The target was eukaryotic translation elongation factor 1 epsilon-1.

Target sequence: MAAAAELKLLEKSLGLSKGNKYSAQGERQIPVLQINNGPSLTGLTTIATHLVKQANKEHLLGSTAEEKAMVQQWLEYRVTQVDRHSTKEDAHTLLKDLNSYLEDKVYLTGYNLTLADILLYYGLHRFIVDLTVQEKEKYLNVSRWFCHIQHYPGIRQHLSTVVFVKNRLYATSH

Starting minibinder sequence: MSLIEEIIEKFKQLPVGNFFWIYEVYEAEDEEEALDTLRWYFKRYKPYSKDPELVKEIEELLQ

Predicted structure:
């Protein structure tokens, strides 16, 4: 998904009624937001953080110092790891690591939805949409998390729904 | 009130601010799938609880 299109999705998920106009810079097409009579904001995570504050939803950036640090870590992960991988083989390495991390968590920072969950959902959608049933079972914790986020009000919007076998997502592990 | 609804109401007393996952319980095909979903979430939310009596009550219902 193009960064400007993703930022438009984020605006709607945050309940912002005014649409911003985004430009792109350089060969990597890095998004830019020109603040009216203000600075230029560059980069997906910088702009997304601004939008969260504009919507008065700063709790999505974390409530404690630890949660805030974890949110920033995951935003960096989105840019440095998720966005740089284009091959199916690279995606499977990323999904394996994420699957292990999510084993004991509801959301990326633990028990609260944050901007990290939203941006990781948008960044991973292109990989998750192409998974087979067997691959969804292999990455069961990612599948559960993704299924949960895609049903969270206002997040998925026009993105395609990824189908999961729900009774497998929560099966008792003994 | 059903067993599932009783468990959900006790879950709402835990110190977590988001219960959106409850829709997943209502979408379960049968009671056992609903209980498995609740057990899964309980295991992850249990470490955040500061109310050991509430935790014990939920555990007994999830049996």
């Amino acid at each position: 998904m193009a960064a400007a299109a993703e930022l438009k999705l984020l605006e709607k998920s945050l309940g912002l009624s005014k649409g911003n106009k985004y430009s792109a810079q350089g060969e990597r097409q890095i998004p830019v937001l020109q603040i009216n009579n203000g600075p230029s904001l560059t980069g997906l995570t910088t702009i997304a953080t601004h939008l969260v504050k504009q919507a008065n939803k700063e709790h999505l950036l974390g409530s404690t110092a630890e949660e805030k640090a974890m949110v920033q870590q995951w935003l960096e992960y989105r840019v440095t790891q998720v966005d740089r991988h284009s091959t199916k083989e690279d995606a499977h390495t990323l999904l394996k690591d994420l699957n292990s991390y999510l084993e004991d968590k509801v959301y990326l920072t633990g028990y609260n939805l944050t901007l990290a969950d939203i941006l990781l959902y948008y960044g991973l959608h292109r990989f998750i949409v192409d998974l087979t049933v067997q691959e969804k079972e292999k990455y069961l914790n990612v599948s559960r998390w993704f299924c949960h986020i895609q049903h969270y009000p206002g997040i998925r919007q026009h993105l395609s729904t990824v189908v999961f076998v729900k009774n497998r997502l929560y099966a008792t592990s003994h | 009130m059903s067993l599932i609804e009783e468990i959900i109401e006790k879950f709402k007393q835990l110190p977590v601010g988001n219960f959106f996952w409850i829709y997943e319980v209502y979408e379960a095909e049968d009671e056992e799938e609903a209980l498995d979903t609740l057990r899964w979430y309980f295991k992850r939310y249990k470490p955040y609880s500061k109310d050991p009596e509430l935790v014990k009550e939920i555990e007994e219902l999830l049996q």

All structures and binding outcomes described here were computed predictions, not measurements.

## Mutant 1

After Pro15Glu + Phe20Val + Tyr45Asp, the binder showed a predicted loss in affinity relative to the starting design, which served as the first reference. Binder Phe20 had rested against target His148, His151, Tyr152 and Pro153, and Tyr45 against target Val106 and Tyr111, while Pro15 had no steady partner. The mutant could not be placed reliably. A carboxylate at position 45 plausibly suited its nonpolar surroundings poorly, but no swap was isolated.

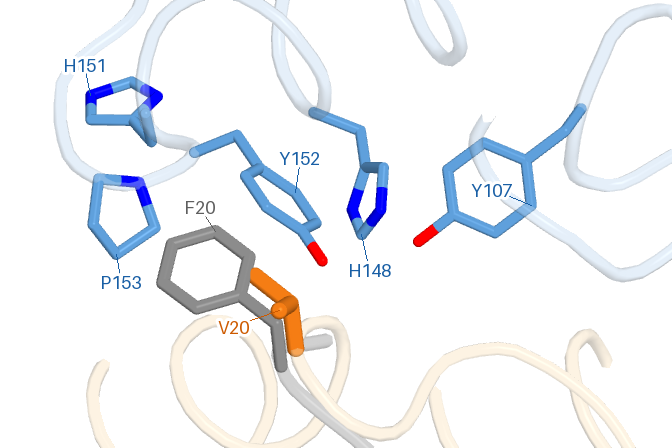
Phe20Val laid onto the reference pose, with the old side chain gray, the new one orange, and target residues including His148, His151 and Tyr152 blue. Throughout, dashed lines are the polar contacts of just the one model drawn; a bond that most other predictions lack is treated as absent in the text.

## Mutant 2

With Glu24Lys + Tyr45Leu, the binder was predicted to bind worse. Binder Glu24 had hydrogen-bonded to target His148 and Tyr170, and lysine reversed its charge and could not accept such bonds. Leucine kept a nonpolar side chain at the position facing target Val106 and Tyr111. No dependable model emerged to show the new contacts.

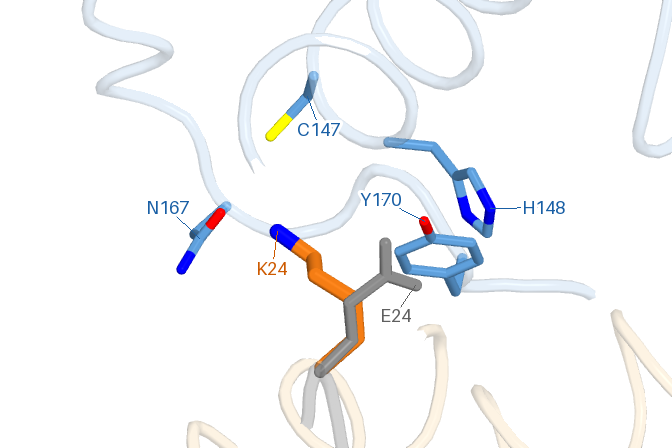
Glu24Lys beside target Cys147, His148, Asn167 and Tyr170.

## Mutant 3

Carrying Phe20Tyr + Arg44Met + Tyr45Asp, the modelled complex appeared less stable than the reference, and its geometry was uncertain. Binder Arg44 had hydrogen-bonded to the backbone of target Glu103 and lain along target Asp104, Lys105 and Val106. Methionine's side chain could not donate that bond, and aspartate again brought charge to position 45. Either might have contributed.

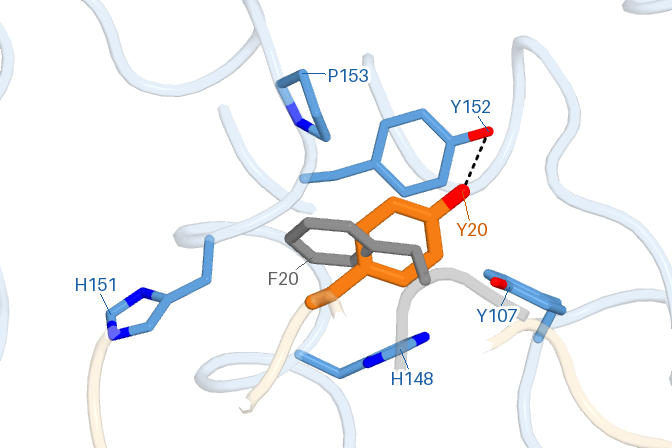
Phe20Tyr near target His148, His151, Tyr152 and Pro153.

## Mutant 4

For Phe20Gln + Glu33Phe, the predicted affinity held steady, and the reference was kept. The binder shifted: its Gln20 found no lasting partner, Tyr23 left target His151, and Glu24 lost its hydrogen bond to target His148. Binder Phe33 touched target Lys166 as well as Asn167, the glutamate's former neighbour. This added packing may have offset the losses.

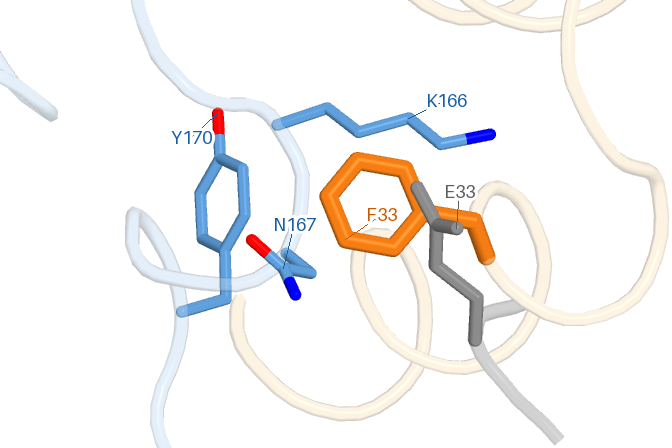
Glu33Phe beside target Lys166, Asn167 and Tyr170.

## Mutant 5

After Tyr41Phe, the binder showed predicted parity in affinity with the reference, and the swap was not retained. Removing the hydroxyl erased hydrogen bonds to target His148 and Tyr170, but the ring still lay against target Val106 and Tyr170, and binder Glu24 gained packing with target His148. The hydroxyl therefore seemed dispensable.

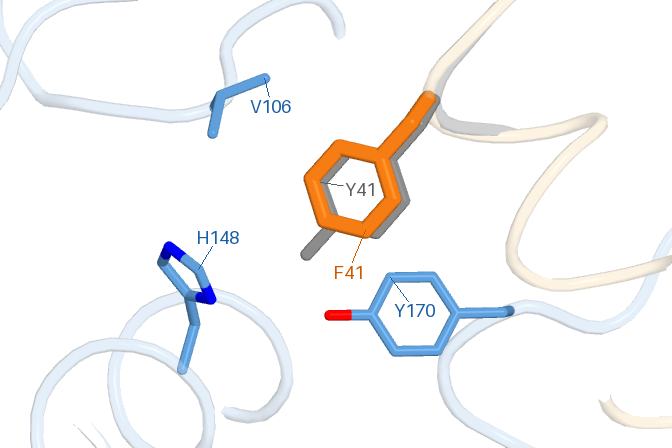
Tyr41Phe among target Val106, His148 and Tyr170.

## Mutant 6

With Trp40Ile + Tyr45Trp, the binder was expected to bind worse. Binder Trp40 had spanned target Val106, Arg144 and Tyr170, a surface that isoleucine would struggle to cover. Tryptophan at position 45 may also have crowded target Val106 and Tyr111. Without a trustworthy placement, both explanations remained conjecture.

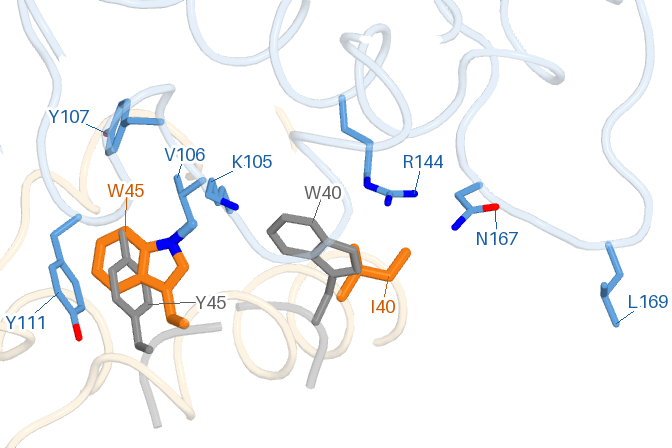
Trp40Ile + Tyr45Trp near target Val106, Tyr111 and Arg144.

## Mutant 7

Carrying Tyr45Leu alone, the modelled complex appeared more stable, and this mutant became the reference. Leucine met target Val106 and Tyr111 just as tyrosine had, while binder Arg44 lost contact with target Val106. The contacts did not explain the gain, although a smaller aliphatic group may have fitted the patch more comfortably. The result also pointed to Glu24Lys as the liability in mutant 2, which shared this leucine.

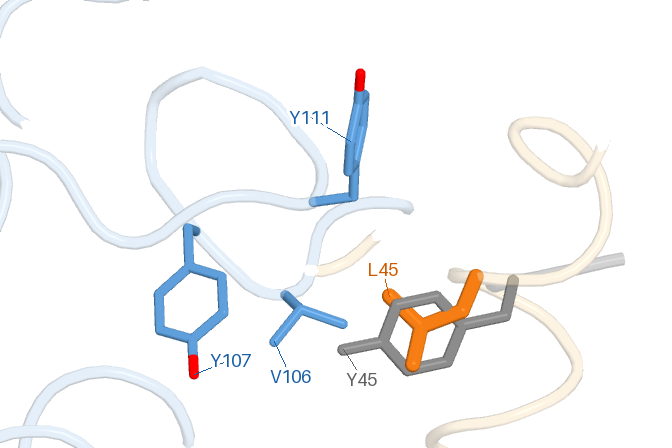
Tyr45Leu beside target Val106, Tyr107 and Tyr111.

## Mutant 8

For Glu27Arg, the computed affinity held steady, leaving the reference unchanged. Binder Glu27 had formed a salt bridge with target Lys166 in the starting design but only grazed it in the reference. Arginine reached target His151 while bringing positive charge near that lysine, and binder Tyr41 lost its hydrogen bond to target His148. These effects may have cancelled.

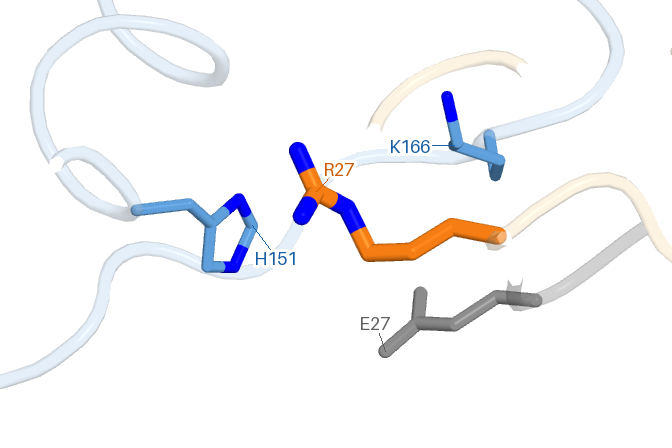
Glu27Arg near target His151 and Lys166.

## Mutant 9

After Glu27Leu + Arg44Tyr, the binder showed a predicted loss in affinity. Its Leu27 met target His151 and Lys166, and its Tyr23 reached target Pro153. Position 44, however, abandoned target Glu103, Asp104 and Lys105 for Val106 and Tyr111, while binder Leu45 lost target Val106. The tyrosine seemed to have sacrificed a hydrogen bond to compete for an occupied surface.

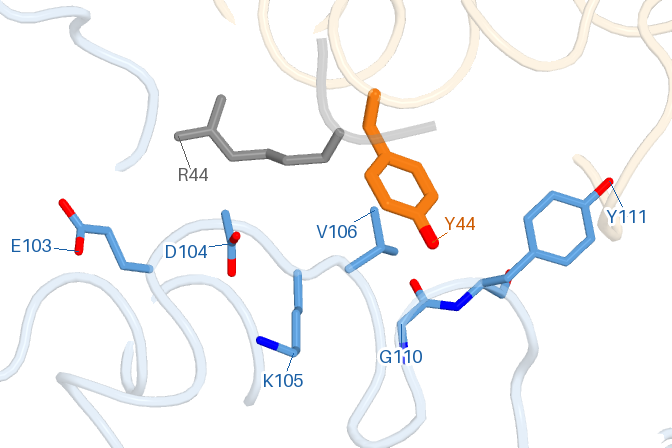
Arg44Tyr along target Glu103, Asp104, Lys105, Val106 and Tyr111.

## Mutant 10

With Glu24Ala + Tyr41Glu + Leu45Phe, the binder was predicted to bind far worse, and no convincing arrangement was found. Binder Glu24 and Tyr41 had both packed against and hydrogen-bonded to target Tyr170. Shortening one and replacing the other's ring with a charge probably undermined that cluster, although the favourable Leu45 was lost at the same time.

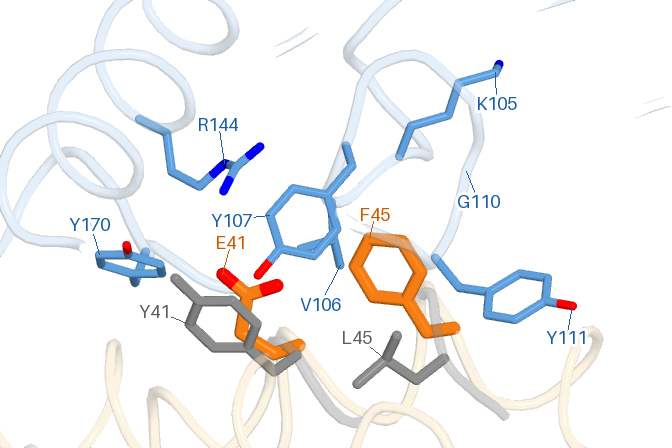
Tyr41Glu + Leu45Phe laid onto the reference pose, near target Val106, Tyr111, Arg144 and Tyr170.

## Mutant 11

Carrying Phe20Met + Glu29Asp, the modelled complex appeared as stable as the reference, which was kept. Binder Phe20 had touched target His148 and Tyr152, whereas methionine made no persistent contact. Position 29, previously unengaged, formed a salt bridge with target Lys166. That pairing perhaps balanced the lost packing and a new approach of binder Arg44 to the similarly charged target Arg144.

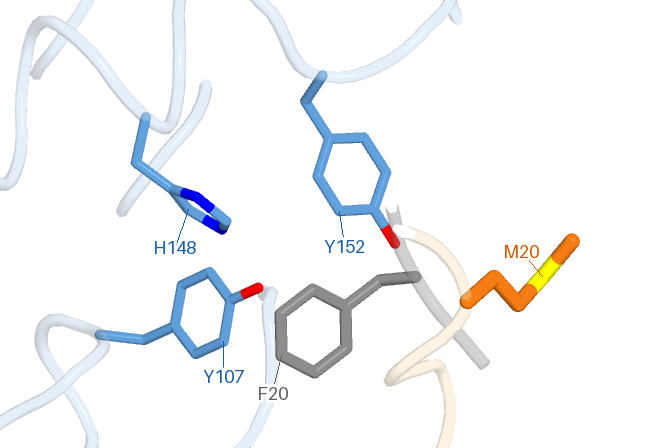
Phe20Met near target Tyr107, His148 and Tyr152.

## Mutant 12

For Pro15Phe + Glu29Asp + Thr37Ile, the predicted affinity improved, and all three swaps joined Leu45 in the new reference. Binder Phe15 packed against target Tyr111, which proline had only brushed. Ile37 kept threonine's contact with target Tyr170 but offered a more hydrophobic surface, and binder Tyr48 gained target Gly110. Asp29 had no steady partner this time, so nonpolar packing seemed the likelier source of the gain, though no swap was tested alone.

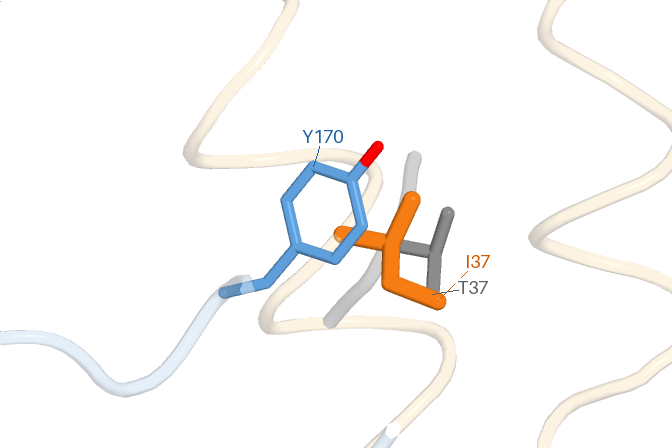
Thr37Ile beside target Tyr170.

## Mutant 13

After Asn18Asp + Tyr23Gln + Arg44Tyr, the binder showed a large predicted loss in affinity and could not be positioned with confidence. In the reference, binder Asn18 hydrogen-bonded to the backbone of target Tyr111, Tyr23 leaned on target His151, and Arg44 had added a salt bridge to target Glu103. Removing an amide donor, a ring and a positive charge plausibly weakened three separate sites.

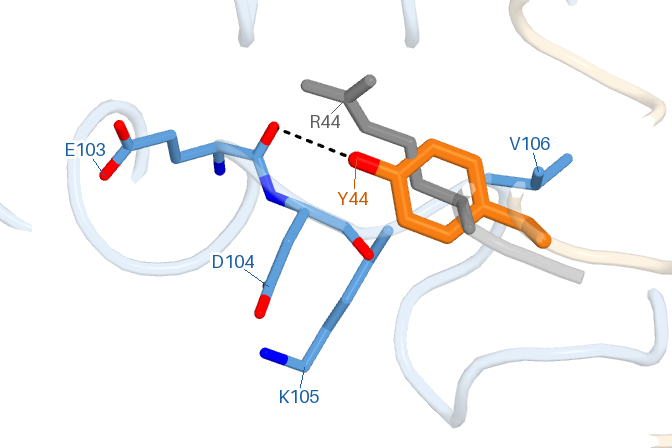
Arg44Tyr beside target Glu103, Asp104, Lys105 and Val106.

## Mutant 14

With Phe15Met + Asn18Phe + Glu24Phe, the binder was expected to bind far worse. Its Met15 still touched target Tyr111, but Phe18 lost the hydrogen bond there and only skimmed target Tyr107 and Tyr152. Binder Phe24 traded hydrogen bonds with target His148 and Tyr170 for packing against Cys147, His151 and Lys166, and binder Arg44 lost its salt bridge. The new nonpolar contacts apparently could not replace the polar ones.

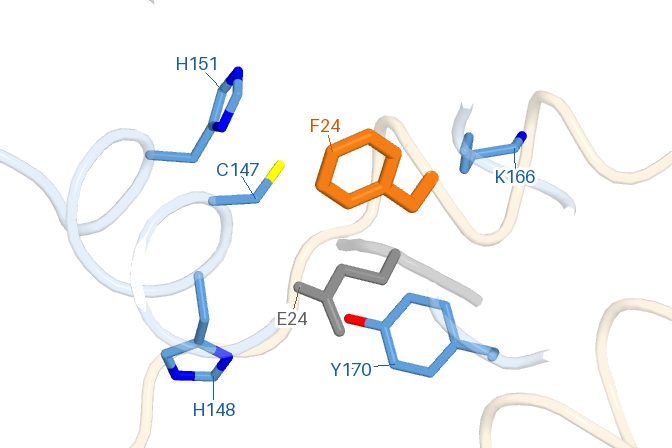
Glu24Phe among target Cys147, His148, His151, Lys166 and Tyr170.

## Mutant 15

Carrying Phe20Tyr + Arg44Tyr + Leu45Phe, the modelled complex appeared far less stable, with no well-defined binding mode. Tyrosine could not reproduce the salt bridge from binder Arg44 to target Glu103. The other swaps added a hydroxyl near target Tyr152 and Pro153, and bulk near target Val106 and Tyr111. Each had appeared in an earlier unfavourable combination, so their shares remained unclear.

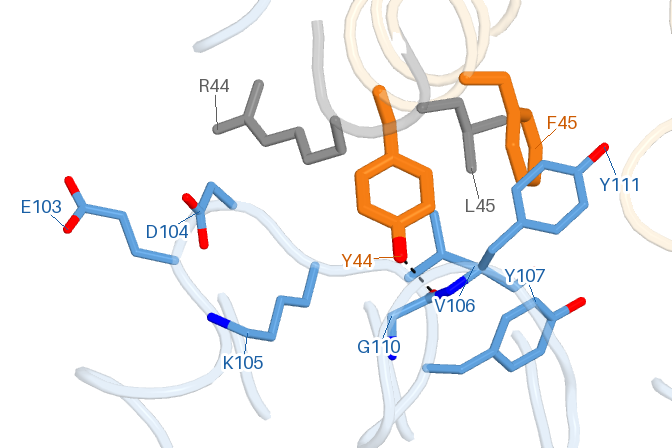
Arg44Tyr + Leu45Phe near target Glu103, Lys105, Val106 and Tyr111.

## Mutant 16

For Val16Pro + Phe20Met, the predicted affinity improved greatly, and both swaps were kept. Binder Val16 had scarcely reached target Tyr111, but now the backbones of Pro16 and Phe15 both hydrogen-bonded to it. Binder Met20 met target His148, His151 and Tyr152, where phenylalanine had met Tyr152 and Pro153. Binder Phe19 and Tyr41 also gained packing against target Tyr152 and His148, respectively. Since the methionine-bearing mutant 11 had shown no gain, proline may have helped by restraining the loop, although the swaps were not separated.

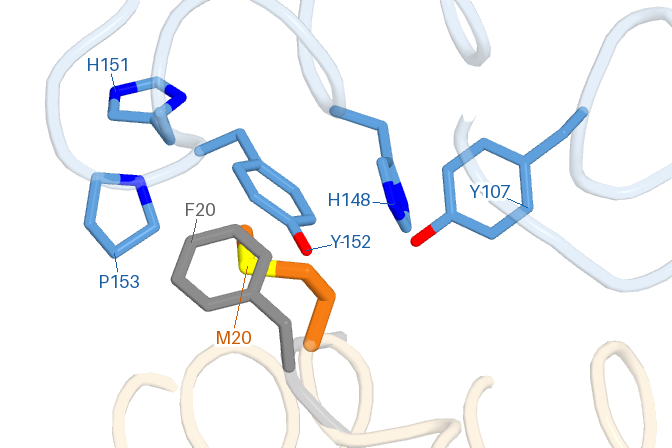
Phe20Met among target His148, His151, Tyr152 and Pro153.

## The resulting design

Mutant 16 was the best design overall, with a confidently modelled interface and far better predicted binding than the start. It carried Pro15Phe + Val16Pro + Phe20Met + Glu29Asp + Thr37Ile + Tyr45Leu.

Final sequence: MSLIEEIIEKFKQLFPGNFMWIYEVYEADDEEEALDILRWYFKRLKPYSKDPELVKEIEELLQ

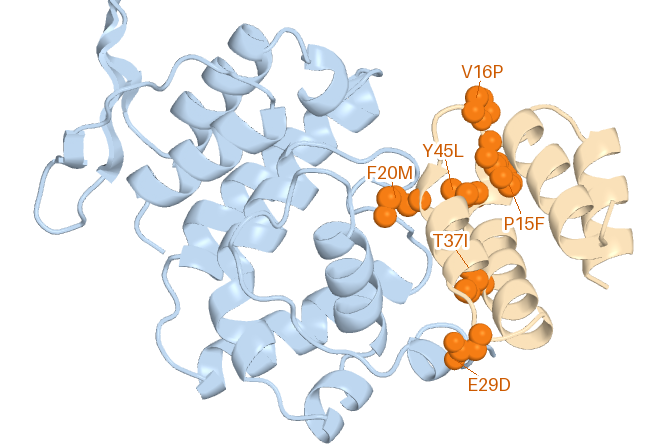
The whole final complex, with the target pale blue, the binder pale orange, and side chains that differ from the start as orange spheres.

The predictions favoured hydrophobic cover over two neighbouring patches. Around target Val106 and Tyr111, this meant a compact leucine at binder position 45, rings at 15 and 48, and a loop containing Pro16 whose backbone could hydrogen-bond to the tyrosine. Around target Tyr170, it meant isoleucine at binder position 37 and aromatic side chains at 40 and 41, with the hydroxyl at 41 optional. Methionine at binder position 20 covered target His148, His151 and Tyr152, but only in the final context.

The favoured designs also kept three polar anchors: binder Asn18 for the backbone of target Tyr111, Glu24 for target His148 and Tyr170, and Arg44 for target Glu103. Every mutant that replaced one fared worse, though always alongside other swaps, whereas binder positions 27, 29 and 33 seemed more tolerant. With the same caution about combined swaps, the predictions argued against acidic residues at binder positions 41 and 45, bulky rings at 45, a smaller residue at 40, charge reversal at 24, and trading the polar anchors for extra hydrophobic surface.